# Reading a minibinder interface one side chain at a time

A glutamate sits on a loop just past a short helix, placing a negative charge beside a run of small side chains. It marks the site considered here on the target, a putative FMN:NADH oxidoreductase from Streptomyces. The binder is a helical miniprotein of 94 residues. All structures and binding effects are computed, not measured.

Target sequence: MEPEAFRDFFGSVPTAVAVVTTVGADGRPLGFTCNAFSAVSLDPALLLVCVDERSRTLPALLGSEVFALHLLAAEGGEELARTFAGRSDRKFDGLAWRHGESVPGSPVLREGVLAHAECALESSVRAGDHRLLIGRMERVLVREEARPLLYRRGAFTAWEAPVAETAVEAVTARVGARA

Starting binder: MKELKAKLMKLMHGLGDAENVNEEALLEFLEVLLEVTKKQLKIAIAEGDSEEFIQEAKDMKEFTKRSIANPGEVTAKEIRKIKRFIIKLIFRHP

The predicted pose of the binder on its target:
């Protein structure tokens, strides 16, 4: 399969955007932008993050085995997403962050974030050119008023709440949405 | 103590993925871990740290001693538990 066809397939739909953070050997924070994450299990609470094997942050994550996953908010999140997608050694300069409460080595970003999870690495599996990271979620925080940041084919936008969220759910249930 | 903790962090990261740890690197790491754990336990008792943390440090000290005696039997799961303890130790007290 051509790489462009692969990217066209997954790029056909919007995604939420996240920033994953961890701590390096010198105790400094590292991080990267990610849109390849998923819920895995409720009990135990597990999530998935898929990371390019060539990521400059992956060695630190594997070394420390702690990380935080941040779901980005529309307000302030685009700037975070662009910063953490880059190759700068100064991604955390000027950012408000703290060590996690339940996972102290997980750097928690304080602004531009809809939600975060403090995680300990449960397992990792190599899959082609990526590493699958299963994280045990030890603490979560969600800012209910914040709108999610969305990304599709180079464009960022804010998620807009449906006009009638309850009505949409009712229609979906009645017409048997199969998704 | 600060210098020892910094050395411990470097050695921990040098282990890399817990599933593929070099045994000689593990032994060097465990020897430094034992030294740090002994000192930290002494400090924790003197400063009246929580009973839970003191017990965890005691358990880690004993596990580390056994692991030094037979580093080839240390599993990836056990290495992950050690790393979690180290992270807690280093970032728990500013």
């Amino acid at each position: 399969m051509e790489p462009e066809a692969f990217r066209d397939f997954f790029g056909s739909v919007p995604t939420a955007v996240a920033v994953v953070t961890t701590v390096g050997a010198d105790g400094r924070p590292l991080g990267f932008t990610c849109n390849a994450f998923s819920a895995v299990s409720l009990d135990p609470a597990l999530l998935l993050v898929c990371v390019d094997e060539r990521s400059r942050t992956l060695p630190a994550l594997l070394g420390s085995e702690v990380f935080a996953l941040h779901l980005l908010a529309a307000e302030g999140g685009e700037e975070l997403a662009r910063t953490f997608a880059g190759r700068s050694d100064r991604k955390f300069d000027g950012l408000a962050w703290r060590h996690g409460e339940s996972v102290p080595g997980s750097p928690v970003l304080r602004e531009g974030v809809l939600a975060h999870a403090e995680c300990a690495l449960e397992s990792s599996v190599r899959a082609g050119d990526h590493r699958l990271l299963i994280g045990r979620m030890e603490r979560v925080l969600v800012r209910e008023e914040a709108r999610p940041l969305l990304y599709r084919r180079g464009a960022f936008t804010a998620w807009e709440a449906p006009v009638a969220e309850t009505a949409v759910e009712a229609v979906t249930a009645r017409v048997g949405a199969r998704a | 103590m600060k210098e020892l903790k910094a050395k411990l962090m470097k050695l921990m990261h040098g282990l890399g993925d817990a599933e593929n740890v070099n045994e000689e690197a593990l032994l060097e790491f465990l020897e430094v871990l034992l030294e740090v754990t002994k000192k930290q336990l002494k400090i924790a008792i003197a400063e009246g740290d929580s009973e839970e943390f003191i017990q965890e440090a005691k358990d880690m000290k004993e596990f580390t001693k056994r692991s030094i005696a037979n580093p080839g039997e240390v599993t990836a799961k056990e290495i992950r538990k050690i790393k979690r303890f180290i992270i807690k130790l280093i970032f728990r007290h500013p």

That glutamate is the target's Glu65. At the start, the binder's fourth helix presents Arg80, Lys83, Arg84, Ile87 and Phe91 to the site, while its first helix contributes Met12 and His13, and the following loop adds Asp17. Each step makes one replacement in the parent, meaning the best design so far.

## Step 1: Phenylalanine 91 to arginine

Changing phenylalanine 91 to arginine is likely a large setback. In the parent, this ring on the fourth helix rests against the target's Val23, His99, Pro104 and Gly105. With arginine, the binder cannot be placed reliably, which suggests that a flexible, charged chain suits this largely nonpolar patch poorly. The parent stands.

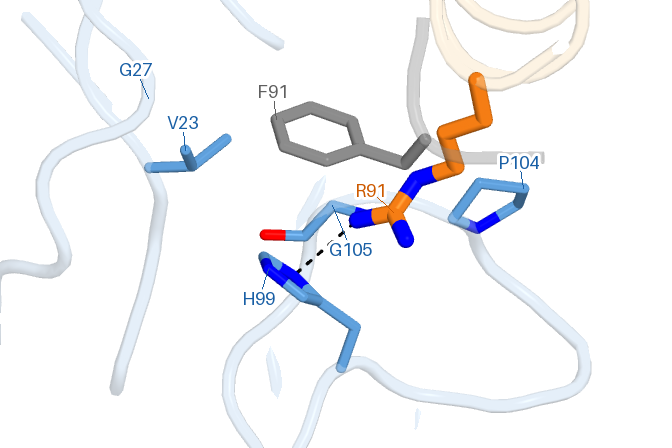
Phenylalanine 91 (gray) to arginine (orange), with the target's Val23, His99, Pro104 and Gly105 in blue. Dashes in these pictures mark polar contacts in a single prediction; the discussion ignores those that don't recur across predictions.

## Step 2: Phenylalanine 91 to tyrosine

If you change phenylalanine 91 to tyrosine, predicted binding goes up. The ring still lies against the target's His99, Pro104 and Gly105, though it leaves Val23. Elsewhere, binder Arg80 gains contact with target Glu122, and binder Met12 loses target Ser64. Tyrosine keeps the flat surface and adds a hydroxyl, but no new hydrogen bond appears to explain the gain. Tyr91 is carried forward.

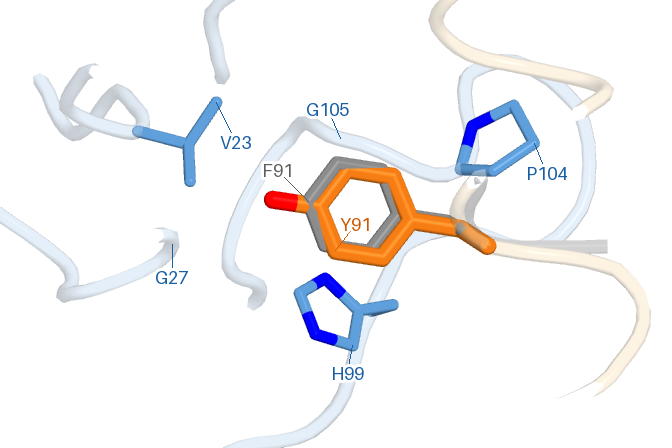
Phenylalanine 91 to tyrosine, beside the target's Val23, His99, Pro104 and Gly105.

## Step 3: Asparagine 20 to glutamate

In the model, changing asparagine 20 to glutamate renders the binder less sticky toward the target. Asn20, on a binder loop, has no lasting target partner. Glutamate forms a salt bridge with target Arg126, and binder Asp17 settles against target Leu62. These added contacts do not explain the decline, although exposed salt bridges often barely repay the cost of shedding water. Asn20 stays.

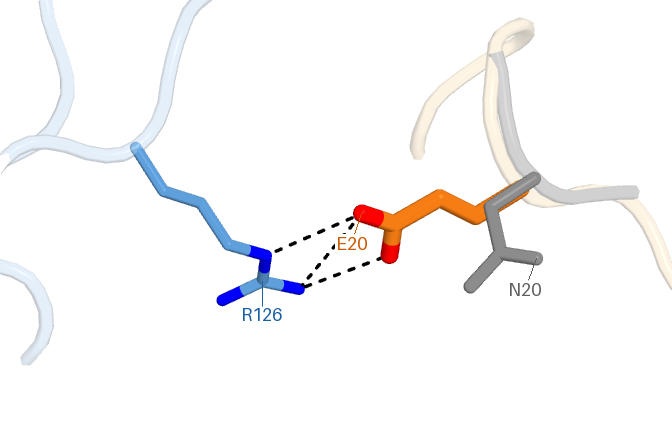
Asparagine 20 to glutamate, with the target's Arg126.

## Step 4: Isoleucine 87 to serine

With isoleucine 87 changed to serine, the design is predicted to be a weaker binder than the parent. Ile87 extends from the fourth helix to meet the target's Val66, whereas serine only grazes Val66 and Pro104. A short, polar side chain probably leaves this hydrophobic surface poorly covered. The replacement is dropped.

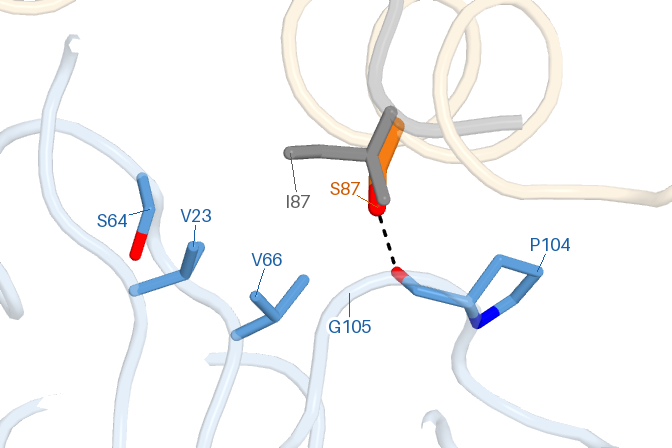
Isoleucine 87 to serine, near the target's Ser64, Val66 and Pro104.

## Step 5: Arginine 80 to valine

Changing arginine 80 to valine is likely a major setback. From the fourth helix, Arg80 lies against the target's Glu65 and Glu122 and forms a salt bridge with Glu65. The variant yields no dependable complex, plausibly because valine has neither the reach nor the charge for this acidic patch. The parent is kept.

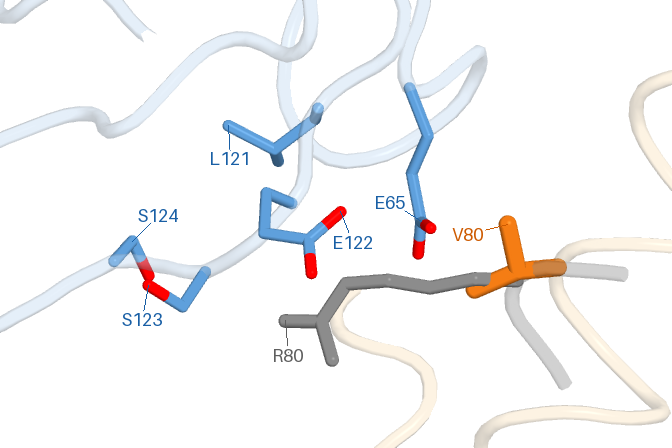
Arginine 80 to valine, with the target's Glu65, Leu121 and Glu122.

## Step 6: Glycine 16 to aspartate

If you change glycine 16 to aspartate, predicted binding falls sharply. Gly16, in the loop after the binder's first helix, only brushes the target's Leu62 and Glu65, yet without it the binder's placement becomes uncertain. The loop may need a backbone shape that glycine adopts easily, or the new negative charge may repel Glu65. Gly16 stays.

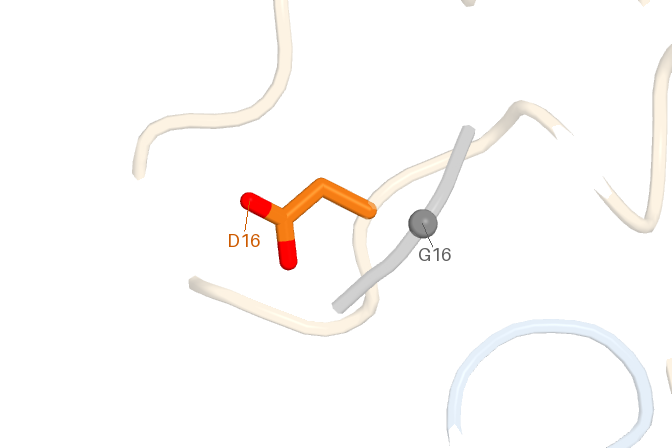
Glycine 16 to aspartate, overlaid on the parent's pose, with no target residue near enough to draw.

## Step 7: Tyrosine 91 to glutamine

Changing tyrosine 91 to glutamine leaves the modelled binder far less sticky. Glutamine still touches the target's His99 and Pro104, and adds a hydrogen bond to His99, but loses Gly105. Elsewhere, binder His13 and Ala18 gain hydrogen bonds, while binder Arg80 leaves target Glu122 and binder Asp17 approaches the like charge of target Glu65. The new polar contacts apparently cannot make up for a broad aromatic face. Tyr91 remains.

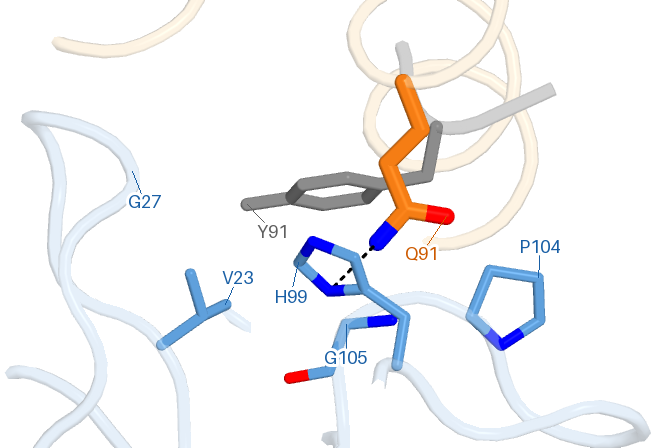
Tyrosine 91 to glutamine, beside the target's His99, Pro104 and Gly105.

## Step 8: Arginine 84 to leucine

With arginine 84 changed to leucine, the design is expected to bind much more weakly than the parent. Arg84, on the fourth helix, leans on the target's Ala120 and forms a salt bridge with its Glu138. Leucine offers nonpolar surface but no charge, which may be why no convincing bound arrangement emerges. The parent stands.

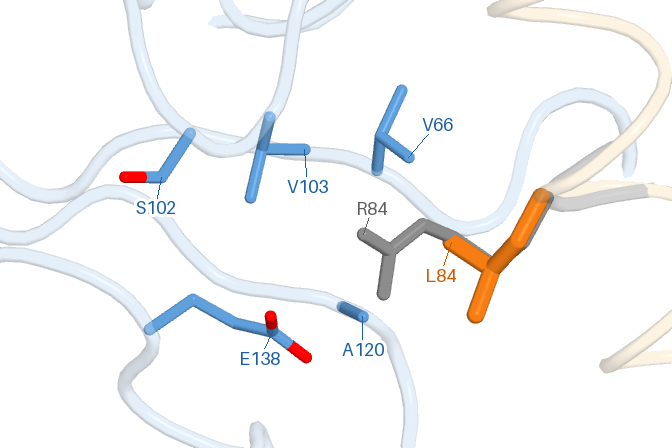
Arginine 84 to leucine, overlaid on the parent's pose near the target's Ala120 and Glu138.

## Step 9: Lysine 10 to threonine

Changing lysine 10 to threonine is likely a wash. Either side chain at this first-helix position only skims the target's Ala25, so the lost length and charge seem to matter little at the rim of the interface. The parent keeps Lys10.

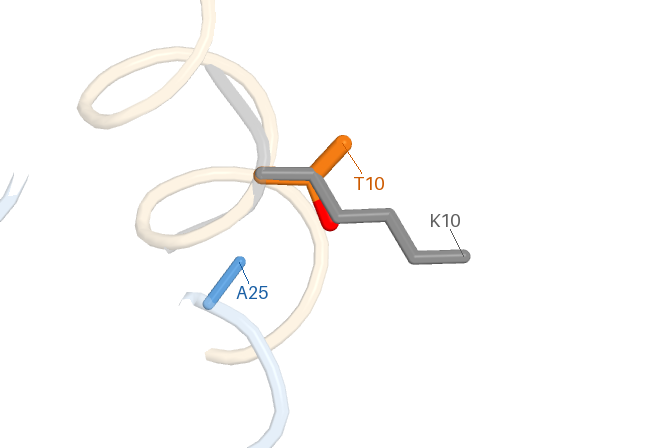
Lysine 10 to threonine, with the target's Ala25.

## Step 10: Arginine 84 to asparagine

If you change arginine 84 to asparagine, computed binding drops steeply. The parent's contacts with target Ala120 and Glu138 give way to a complex too uncertain to interpret. Asparagine can form hydrogen bonds but is short and neutral, so polarity alone seems no substitute for a positive charge that reaches Glu138. Arg84 stays.

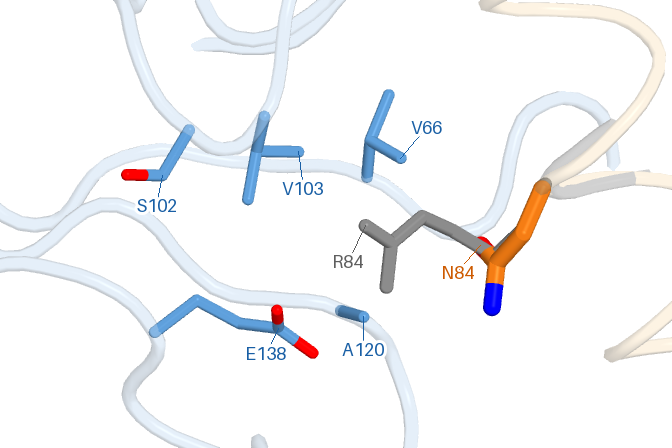
Arginine 84 to asparagine, overlaid on the parent's pose near the target's Ala120 and Glu138.

## Step 11: Arginine 80 to tyrosine

In the prediction, changing arginine 80 to tyrosine makes the binder far less sticky. Tyrosine brings bulk to the position facing the target's Glu65 and Glu122, but it cannot form arginine's salt bridge, and the binder finds no reliable seat. Taken with valine, this suggests that size cannot stand in for charge. The replacement is set aside.

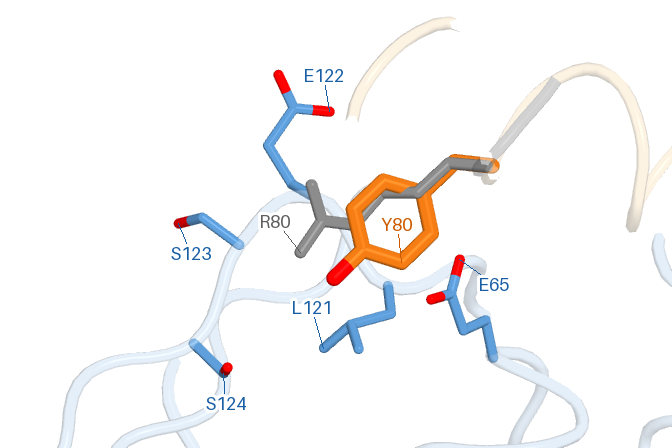
Arginine 80 to tyrosine, overlaid on the parent's pose beside the target's Glu65, Leu121 and Glu122.

## Step 12: Histidine 13 to phenylalanine

With histidine 13 changed to phenylalanine, the design is predicted to bind about as well as the parent. His13, on the first helix, lies across the target's Gly24, Ala25, Gly63 and Ser64. Phenylalanine covers these and adds Val23 and Ala60, while binder Lys83 loses its packing against target Gly63. Such small residues leave backbone exposed, and either flat ring seems able to rest on it. The parent is unchanged.

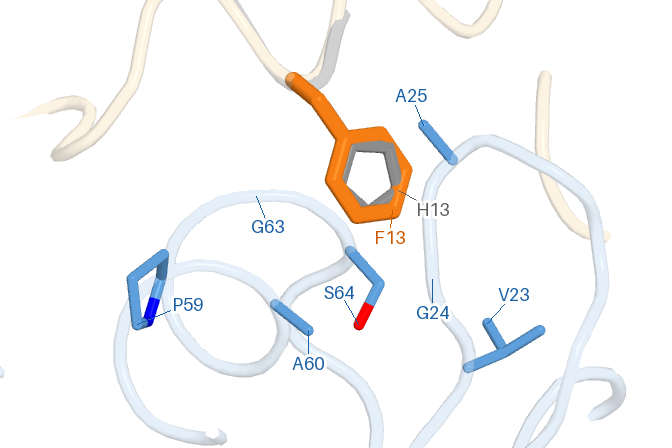
Histidine 13 to phenylalanine, among the target's Val23, Gly24, Ala25, Ala60, Gly63 and Ser64.

## Step 13: Histidine 13 to isoleucine

Changing histidine 13 to isoleucine is likely a severe setback. Isoleucine touches the same target residues as histidine. Binder Met12 regains target Ser64, and binder Arg80 loses target Glu122. These shifts hardly explain so large a fall, but a branched side chain may fit this surface less closely than a ring does. His13 stays.

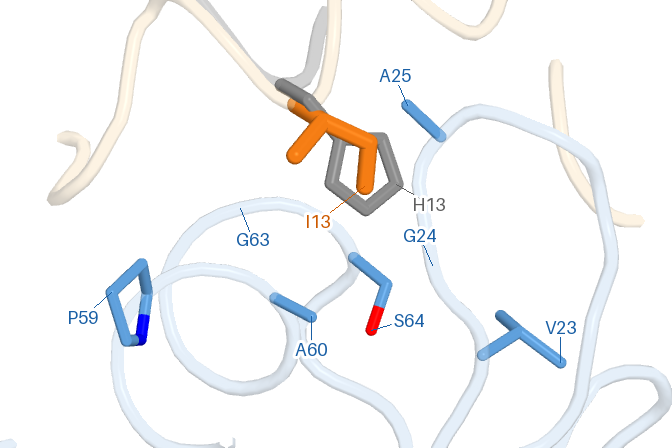
Histidine 13 to isoleucine, among the target's Gly24, Ala25, Gly63 and Ser64.

## Step 14: Isoleucine 87 to methionine

If you change isoleucine 87 to methionine, predicted binding rises. Methionine keeps the contact with target Val66 and also reaches Ser64. Farther along the helix, binder Arg92 now meets target Pro104 and donates a hydrogen bond to the backbone of target Glu101. A longer, flexible nonpolar chain probably fills this space better, consistent with the decline on shortening it to serine. Met87 joins Tyr91 in the new parent.

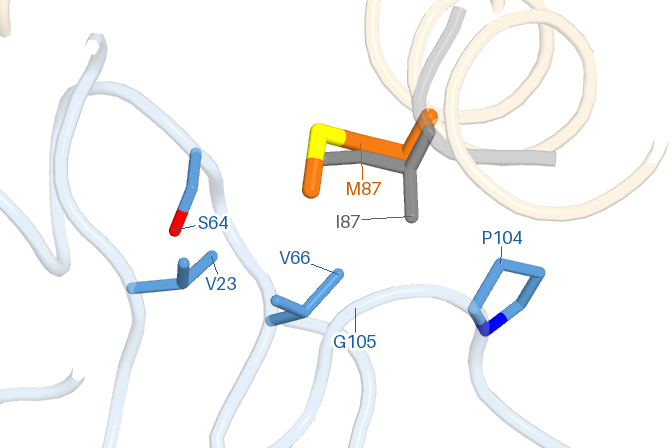
Isoleucine 87 to methionine, near the target's Ser64, Val66 and Pro104.

## Step 15: Lysine 83 to arginine

Changing lysine 83 to arginine leaves the modelled binder about as sticky as before. From the fourth helix, both residues form a salt bridge with target Glu65 and hydrogen bonds to the backbone of target Leu62 and Gly63. Arginine adds packing against Gly63, but either long, positive side chain appears to serve. Lys83 is retained.

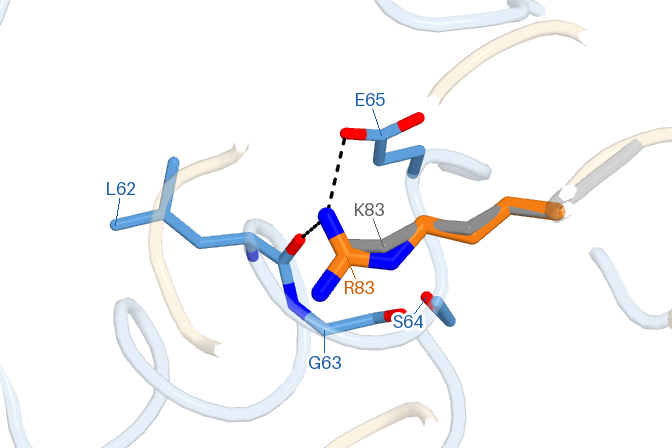
Lysine 83 to arginine, with the target's Leu62, Gly63, Ser64 and Glu65.

## Step 16: Arginine 80 to alanine

With arginine 80 changed to alanine, the design is expected to be a far weaker binder than the parent. In this parent, Arg80 pairs with the target's Glu65, lies along Leu121 and Glu122, and hydrogen-bonds to the Glu122 backbone. Alanine gives no trustworthy complex. As with valine and tyrosine, the likely cause is the loss of a far-reaching positive charge. Arg80 stays.

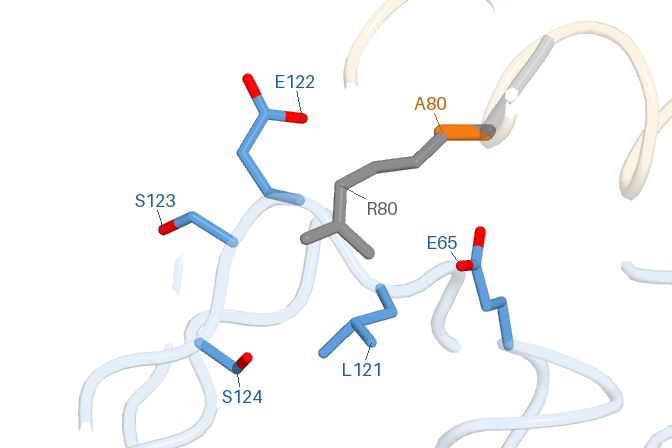
Arginine 80 to alanine, overlaid on the parent's pose beside the target's Glu65, Leu121 and Glu122.

## The resulting design

The best design of the series combines phenylalanine 91 to tyrosine with isoleucine 87 to methionine. It is predicted to bind far better than the start, and its interface is modelled with confidence.

Final binder: MKELKAKLMKLMHGLGDAENVNEEALLEFLEVLLEVTKKQLKIAIAEGDSEEFIQEAKDMKEFTKRSIANPGEVTAKEIRKIKRFIMKLIYRHP

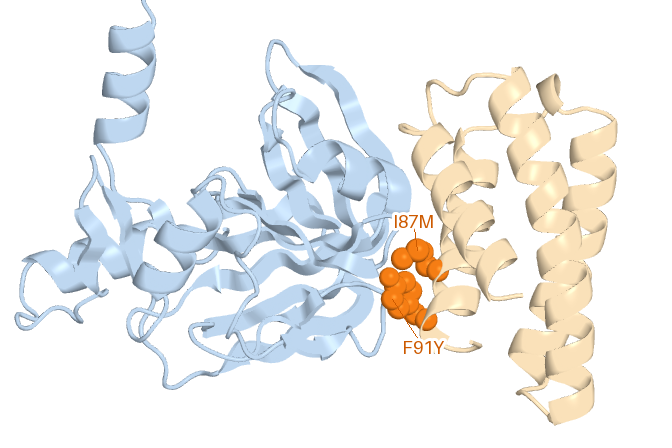
The whole final complex, with the target in pale blue, the binder in pale orange, and the binder's Met87 and Tyr91 side chains as orange spheres.

## What this target wants from a binder

The predictions favor a helix that presents long, positive side chains to the target's glutamates: binder Arg80 and Lys83 to Glu65, and binder Arg84 to Glu138. Position 83 accepts lysine or arginine, while every neutral replacement tried at 80 or 84 fares far worse.

Around these charges, the predictions favor shapes that cover the surface. Binder position 87 does best with a long nonpolar chain, methionine, against target Ser64 and Val66. Position 91 calls for an aromatic ring, tyrosine ahead of phenylalanine, over target His99, Pro104 and Gly105. Position 13 also prefers a ring, either histidine or phenylalanine, against the small residues around target Gly24 and Gly63.

The predictions argue against trading those rings for flexible polar or branched side chains, shrinking position 87 to serine, or placing acidic residues at binder loop positions 16 and 20. An added hydrogen bond or salt bridge does not by itself mean better predicted binding, so the favored design keeps its central charge pairs and the close packing around them.